The target is a type II toxin-antitoxin system PemK/MazF family toxin from Coprobacillaceae. The site is a glutamate-rich helical face with exposed hydrophobic side chains, plus a neighbouring strand and loop.

Target sequence: MIGKIVKIRTPYYDRLSKTTKFKLRPGLVIGNYGLTDSDYIVLPVSKVSDKRMRHPKYDLEIDPKDFPLSNLKVYSFIRCHKQTPIPKANVSGVISDFKEVYFEKYMEALSLLEEFDTEKISSAL

The starting binder was a 124-residue nanobody (VHH): QVQLVESGGGLVQAGGSLRLSCAASGRTSSLYAMGWFRRAPGKEREFVATIHLRWGVAFYTDSVKGRFTISRDHAKNTVSLQMNSLRPEDTAVYYCAANLAFRGFRDENRYDYWGQGTRVTVSA

A model of the two together, with the target as the first chain:
Amino acid sequence: MIGKIVKIRTPYYDRLSKTTKFKLRPGLVIGNYGLTDSDYIVLPVSKVSDKRMRHPKYDLEIDPKDFPLSNLKVYSFIRCHKQTPIPKANVSGVISDFKEVYFEKYMEALSLLEEFDTEKISSAL
Amino acid sequence: QVQLVESGGGLVQAGGSLRLSCAASGRTSSLYAMGWFRRAPGKEREFVATIHLRWGVAFYTDSVKGRFTISRDHAKNTVSLQMNSLRPEDTAVYYCAANLAFRGFRDENRYDYWGQGTRVTVSA
Repeated sequence: MIGKIVKIRTPYYDRLSKTTKFKLRPGLVIGNYGLTDSDYIVLPVSKVSDKRMRHPKYDLEIDPKDFPLSNLKVYSFIRCHKQTPIPKANVSGVISDFKEVYFEKYMEALSLLEEFDTEKISSAL
Repeated sequence: QVQLVESGGGLVQAGGSLRLSCAASGRTSSLYAMGWFRRAPGKEREFVATIHLRWGVAFYTDSVKGRFTISRDHAKNTVSLQMNSLRPEDTAVYYCAANLAFRGFRDENRYDYWGQGTRVTVSA
């Protein structure tokens, strides 16, 4: 799964029905915690909806016109500063083999994550 | 700041080899990648190769794949470009470049520091 963009079954509370519902959200798998770990480590993939919510440095833009084999339907960005563990059971399918088809862009995402982690460690000194 | 100094250019016959070097000095710990661009006579500067300094992953323009190899010497802050099977169309001024972010590394406008260039001439 490492390097794939996947569909992630994501719960949300629907205030109108007062029940938990689910939405599929894309994520880029970048790791796991070994053989017994039940989680993937992912970078969330979001559509651009509010420029004020974008991080100017760590949100890596993916335009489907330039990246047709990403199988993303809308202008999106990889949130390289928001690495998140998710249960492997919450992965419902593969969207694309992103690392294989767009290795240069995949390396850009990993490099932004590394830069963010370095910056956060430096700021905590 | 960072200062880049190229060396190793010269005149060589087609089919020959040259090794370019680029030494970085100054605040080099902030550098993310180093690479090479070239400008042939009457043409715009174009991407040749780049290497991610931490992970050693290299990228090349298609016309040099299999002939050129970029490498790094982490201890000396030096990047080298081994150019084999040289062709007359490889004749250019070669520029070392370095950046503070590994993003759009084929785009010369994404590089923060530049050397003065070293001339490579490949005779037929």

Numbering is sequential along each chain, with no antibody scheme. Nothing was measured in a lab: the structures and the effect of every mutation were computed. Each variant was made from and compared with the reference, meaning the best design so far, initially the starting nanobody.

F59G removed a CDR2 ring that lay against target F103, E104 and M107. The target was predicted to be engaged less well than by the reference. The variant could not be placed reliably, but glycine presumably left that largely hydrophobic patch uncovered.

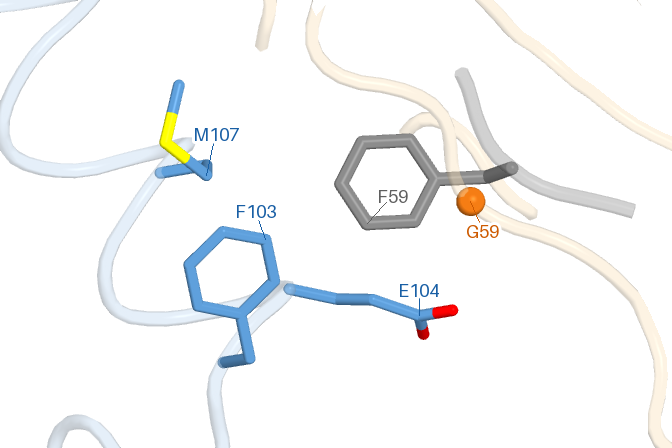
F59G beside target F103, E104 and M107, with the old side chain gray, the new one orange and target residues blue. The close-ups each come from a single predicted structure, whose polar contacts are dashed; the text goes by what most predictions agree on, which may be fewer bonds.

F102Q changed a CDR3 ring resting on target M107 and S111. The computed call on binding was unfavorable. No trustworthy complex emerged, though a flexible, polar amide was probably a poor substitute for a ring beside methionine.

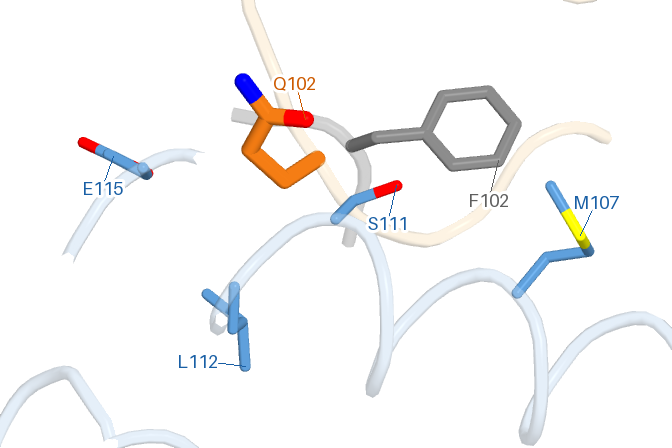
F102Q with target M107, S111, L112 and E115.

W55F shortened a CDR2 aromatic that contacted target M107. Predicted binding was about the same as for the reference, so tryptophan stayed. F55 touched target M107, L110, S111 and E114, and binder R103 gained a hydrogen bond to the target's D59 backbone. A smaller nonpolar ring apparently sufficed.

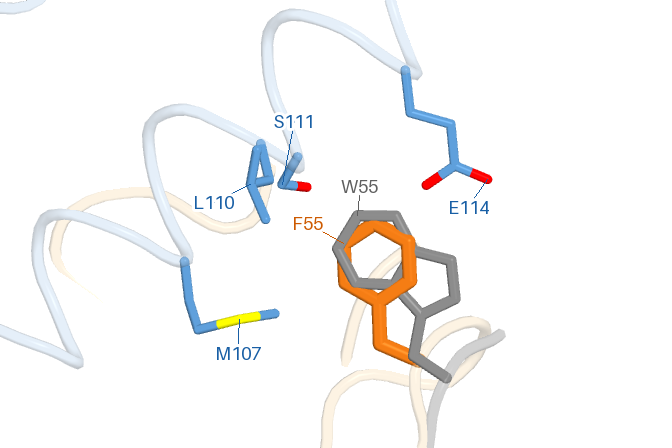
W55F with target M107, L110, S111 and E114.

F59Y added a hydroxyl to the ring covering target F103, E104 and M107. The prediction flagged it as probably looser than the reference. There was no dependable structure to inspect. Together with F59G, the result suggested that this spot needed bulk without a polar tip, which is costly to bury.

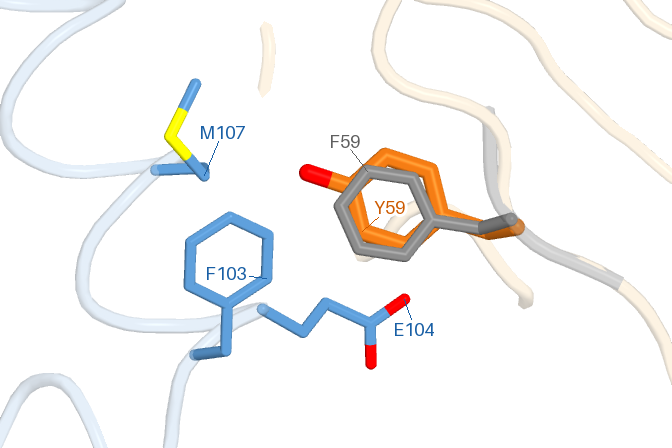
F59Y with target F103, E104 and M107.

H52N replaced the CDR2 histidine that hydrogen-bonded to target S111. It was predicted to leave a poorer binder than the reference, and its placement was uncertain. Asparagine can also form hydrogen bonds, so histidine's reach or shape may have mattered.

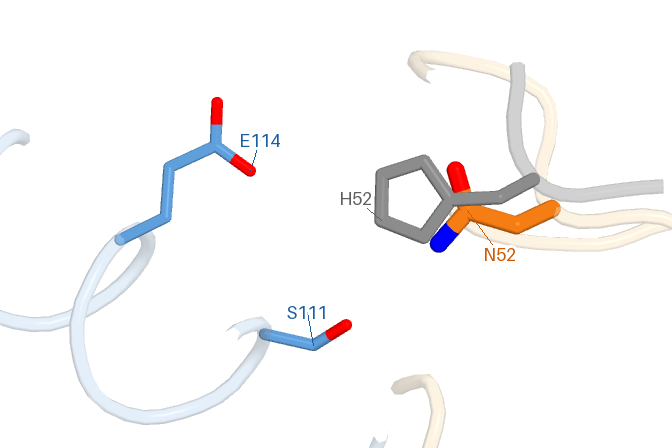
H52N with target S111 and E114.

R54I swapped out a CDR2 arginine that lay against target E114 and formed a salt bridge with it. Predicted affinity improved, and this variant became the reference. I54 only grazed E114, but binder R103 gained contact with target L112 and a hydrogen bond to the D59 backbone, while binder F105 reached target E108. Giving up the bridge may have let CDR3 settle more closely.

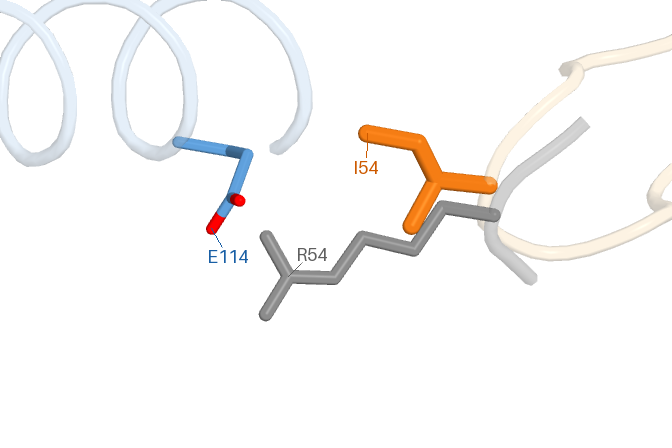
R54I with target E114.

Y32R changed a CDR1 tyrosine that now sat against target E114 and E115. In the prediction, the target was engaged better than by the reference, so R54I/Y32R was carried forward. R32 formed a salt bridge with E114. A positive charge likely suited this acidic stretch, and position 32 perhaps offered a better approach than position 54 had.

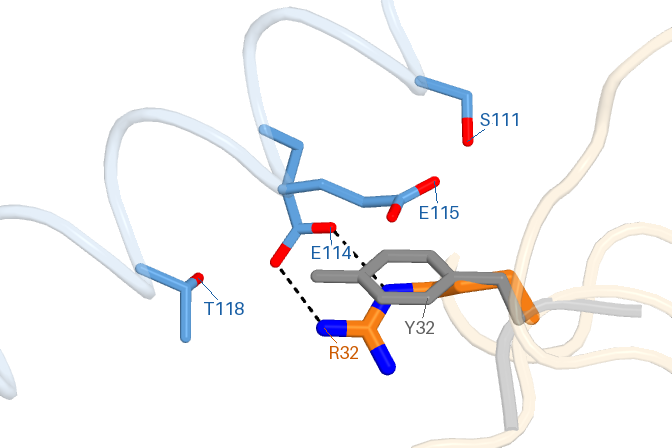
Y32R with target S111, E114, E115 and T118.

A101R enlarged a CDR3 alanine that only brushed target E115. The predicted effect on binding was unfavorable. R101 lay along E115, formed a salt bridge with it and hydrogen-bonded to the target's K57 backbone. Those attractive-looking contacts did not explain the loss.

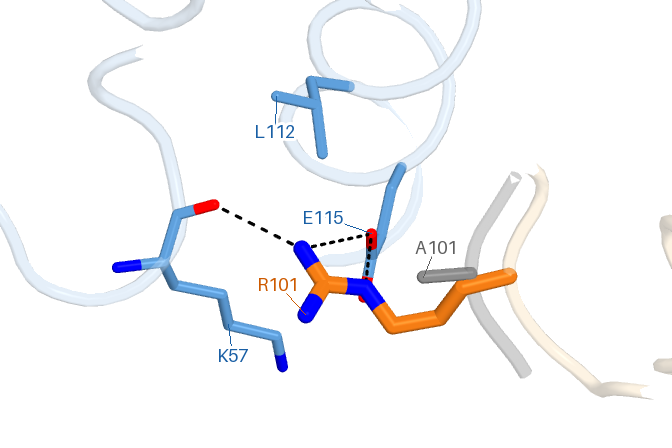
A101R with target K57, L112 and E115.

F105Y put a hydroxyl on the CDR3 ring that leaned on target E104. Modelled binding was far weaker than for the reference. Y105 hydrogen-bonded to E104 and touched both it and target E108, so the contacts offered no clear cause. One possibility was that stripping water from the hydroxyl and carboxylate cost more than the bond repaid.

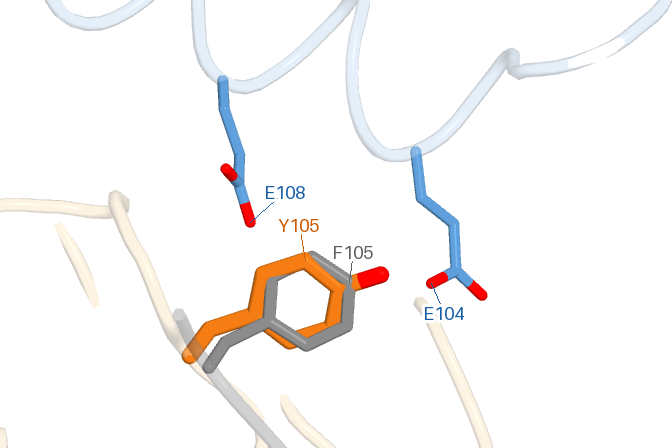
F105Y with target E104 and E108.

W55Y replaced the tryptophan that by now spanned target M107, L110, S111 and E114. It was flagged as probably much looser than the reference in predicted binding, and no reliable arrangement was found. Since phenylalanine had been tolerated, albeit in an earlier background, the hydroxyl was a likelier culprit than the smaller ring.

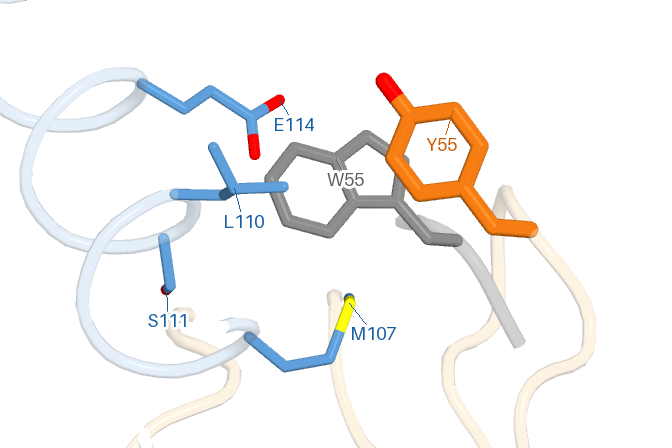
W55Y with target M107, L110, S111 and E114.

R103H altered a CDR3 arginine that hydrogen-bonded to the target backbone at K57 and D59, rested on L60 and L112, and formed a salt bridge with E61. The result was predicted to be a poorer binder than the reference. H103 kept the L112 contact and hydrogen-bonded to target E115 and, through its own backbone, S111. However, binder H52 and G104 lost their bonds to target S111 and E108, respectively. Histidine was probably too short to reach the strand and loop.

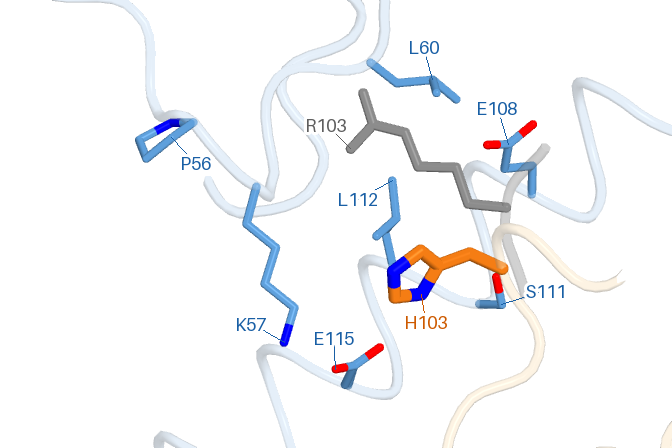
R103H with target residues including K57, L60, S111, L112 and E115.

F105I exchanged the ring on target E104 for a branched aliphatic side chain. Computed affinity rose over the reference, and R54I/Y32R/F105I took its place. I105 still touched E104, binder R106 now lay against that glutamate too, and binder F102 reached target E108. A compact nonpolar residue may have left its neighbours more room than phenylalanine or tyrosine did.

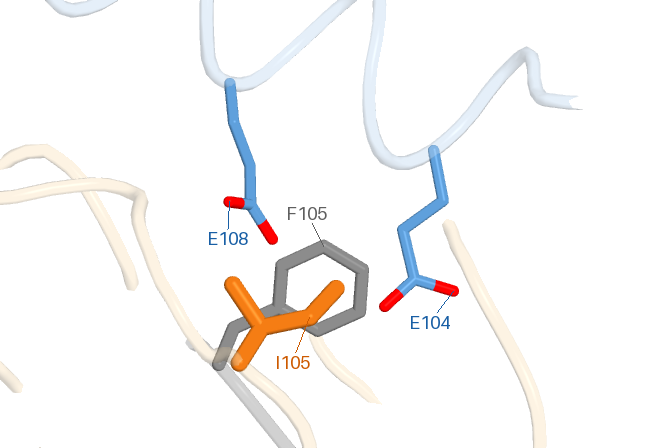
F105I with target E104 and E108.

F102I made the same exchange at the ring contacting target M107, E108 and S111. The target was predicted to be engaged far worse than by the reference, with no convincing bound structure. As glutamine had also fared poorly, this position seemed to need a large, flat ring beyond mere hydrophobicity.

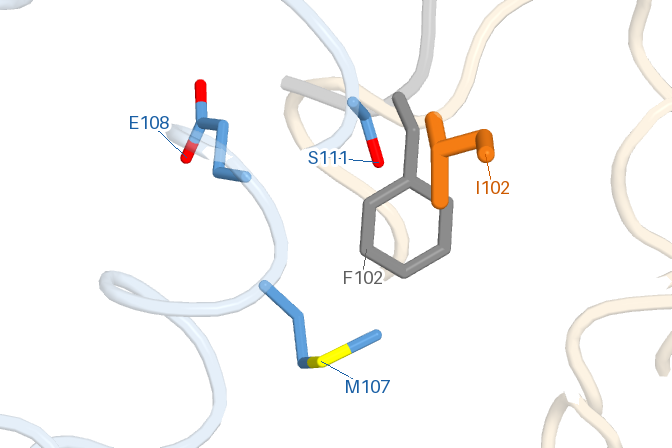
F102I with target M107, E108 and S111.

G104L added a side chain to the CDR3 glycine whose backbone hydrogen-bonded to target E108. The call on modelled binding was unfavorable. That bond survived, and binder H52 and R103 picked up contacts with target M107 and E108, respectively, but R103 lost its bond to the target's D59 backbone. Leucine may have nudged the loop out of its preferred shape.

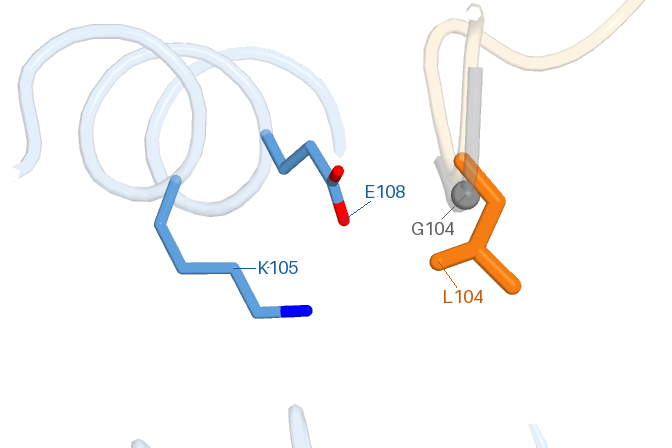
G104L with target K105 and E108.

R32Q put a neutral amide in place of the arginine paired with target E114. Binding was expected to be far weaker than for the reference. Q32 scarcely reached E114, binder F102 lost contact with target S111, and binder R103 lost its target D59 bond while gaining contact with E108. Arginine's advantage over both glutamine and tyrosine pointed to its charge.

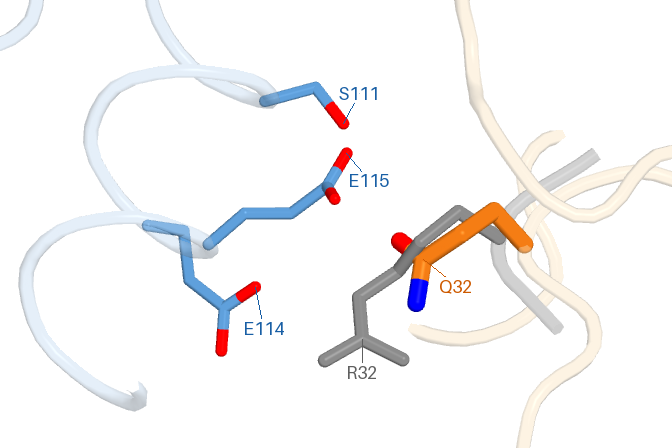
R32Q with target S111, E114 and E115.

L100S shrank a CDR3 leucine that made only glancing contact with target E115. The prediction marked it as probably indistinguishable from the reference, so leucine stayed. S100 was just as marginal to E115, suggesting that this side chain contributed little to the interface.

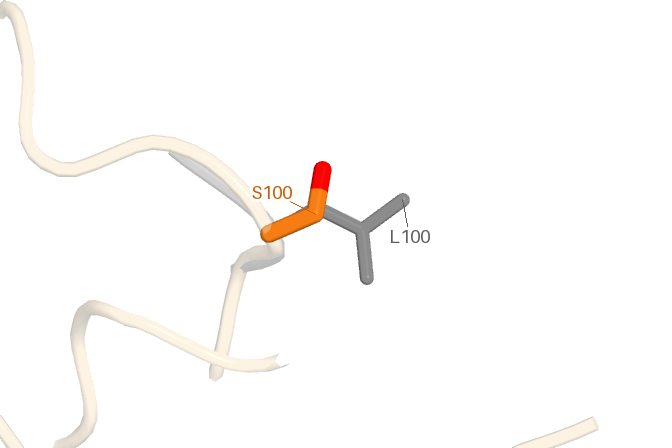
L100S, with no target residue near enough to be drawn.

The best design overall was Y32R/R54I/F105I. It ranked far above the start, and its predicted interface was moderately confident.

Final sequence: QVQLVESGGGLVQAGGSLRLSCAASGRTSSLRAMGWFRRAPGKEREFVATIHLIWGVAFYTDSVKGRFTISRDHAKNTVSLQMNSLRPEDTAVYYCAANLAFRGIRDENRYDYWGQGTRVTVSA

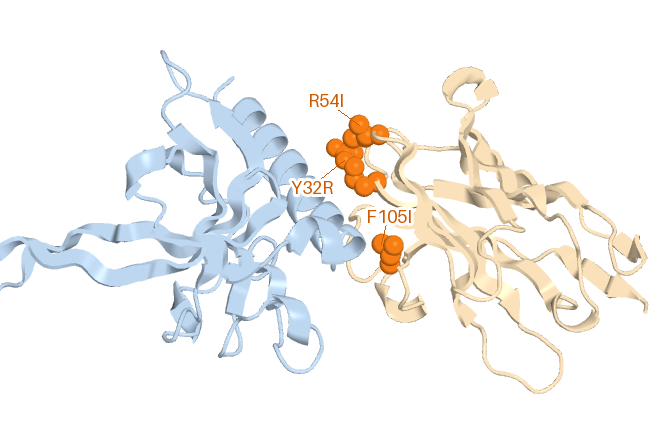
The final complex, with the target pale blue, the binder pale orange and the Y32R/R54I/F105I side chains as orange spheres.

For this target, the predictions favor aromatic cover around target M107: phenylalanine at binder positions 59 and 102, and tryptophan or phenylalanine at 55, alongside the untested V57. They favor arginine at binder 32 for target E114, and at binder 103 for target E61 and the nearby backbone. Binder R106, also untested, pairs with target E104. Elsewhere on the binder, they prefer histidine at 52, glycine at 104 and isoleucine at 54 and 105, while 100 accepts leucine or serine.

The predictions argue against tyrosine at binder 55, 59 or 105, losing the ring at 59 or 102, and adding bulk at 104. Even on this acidic surface, they favor positive charge only in particular places: arginine at binder 54 or 101 formed a salt bridge and still ranked below an uncharged alternative.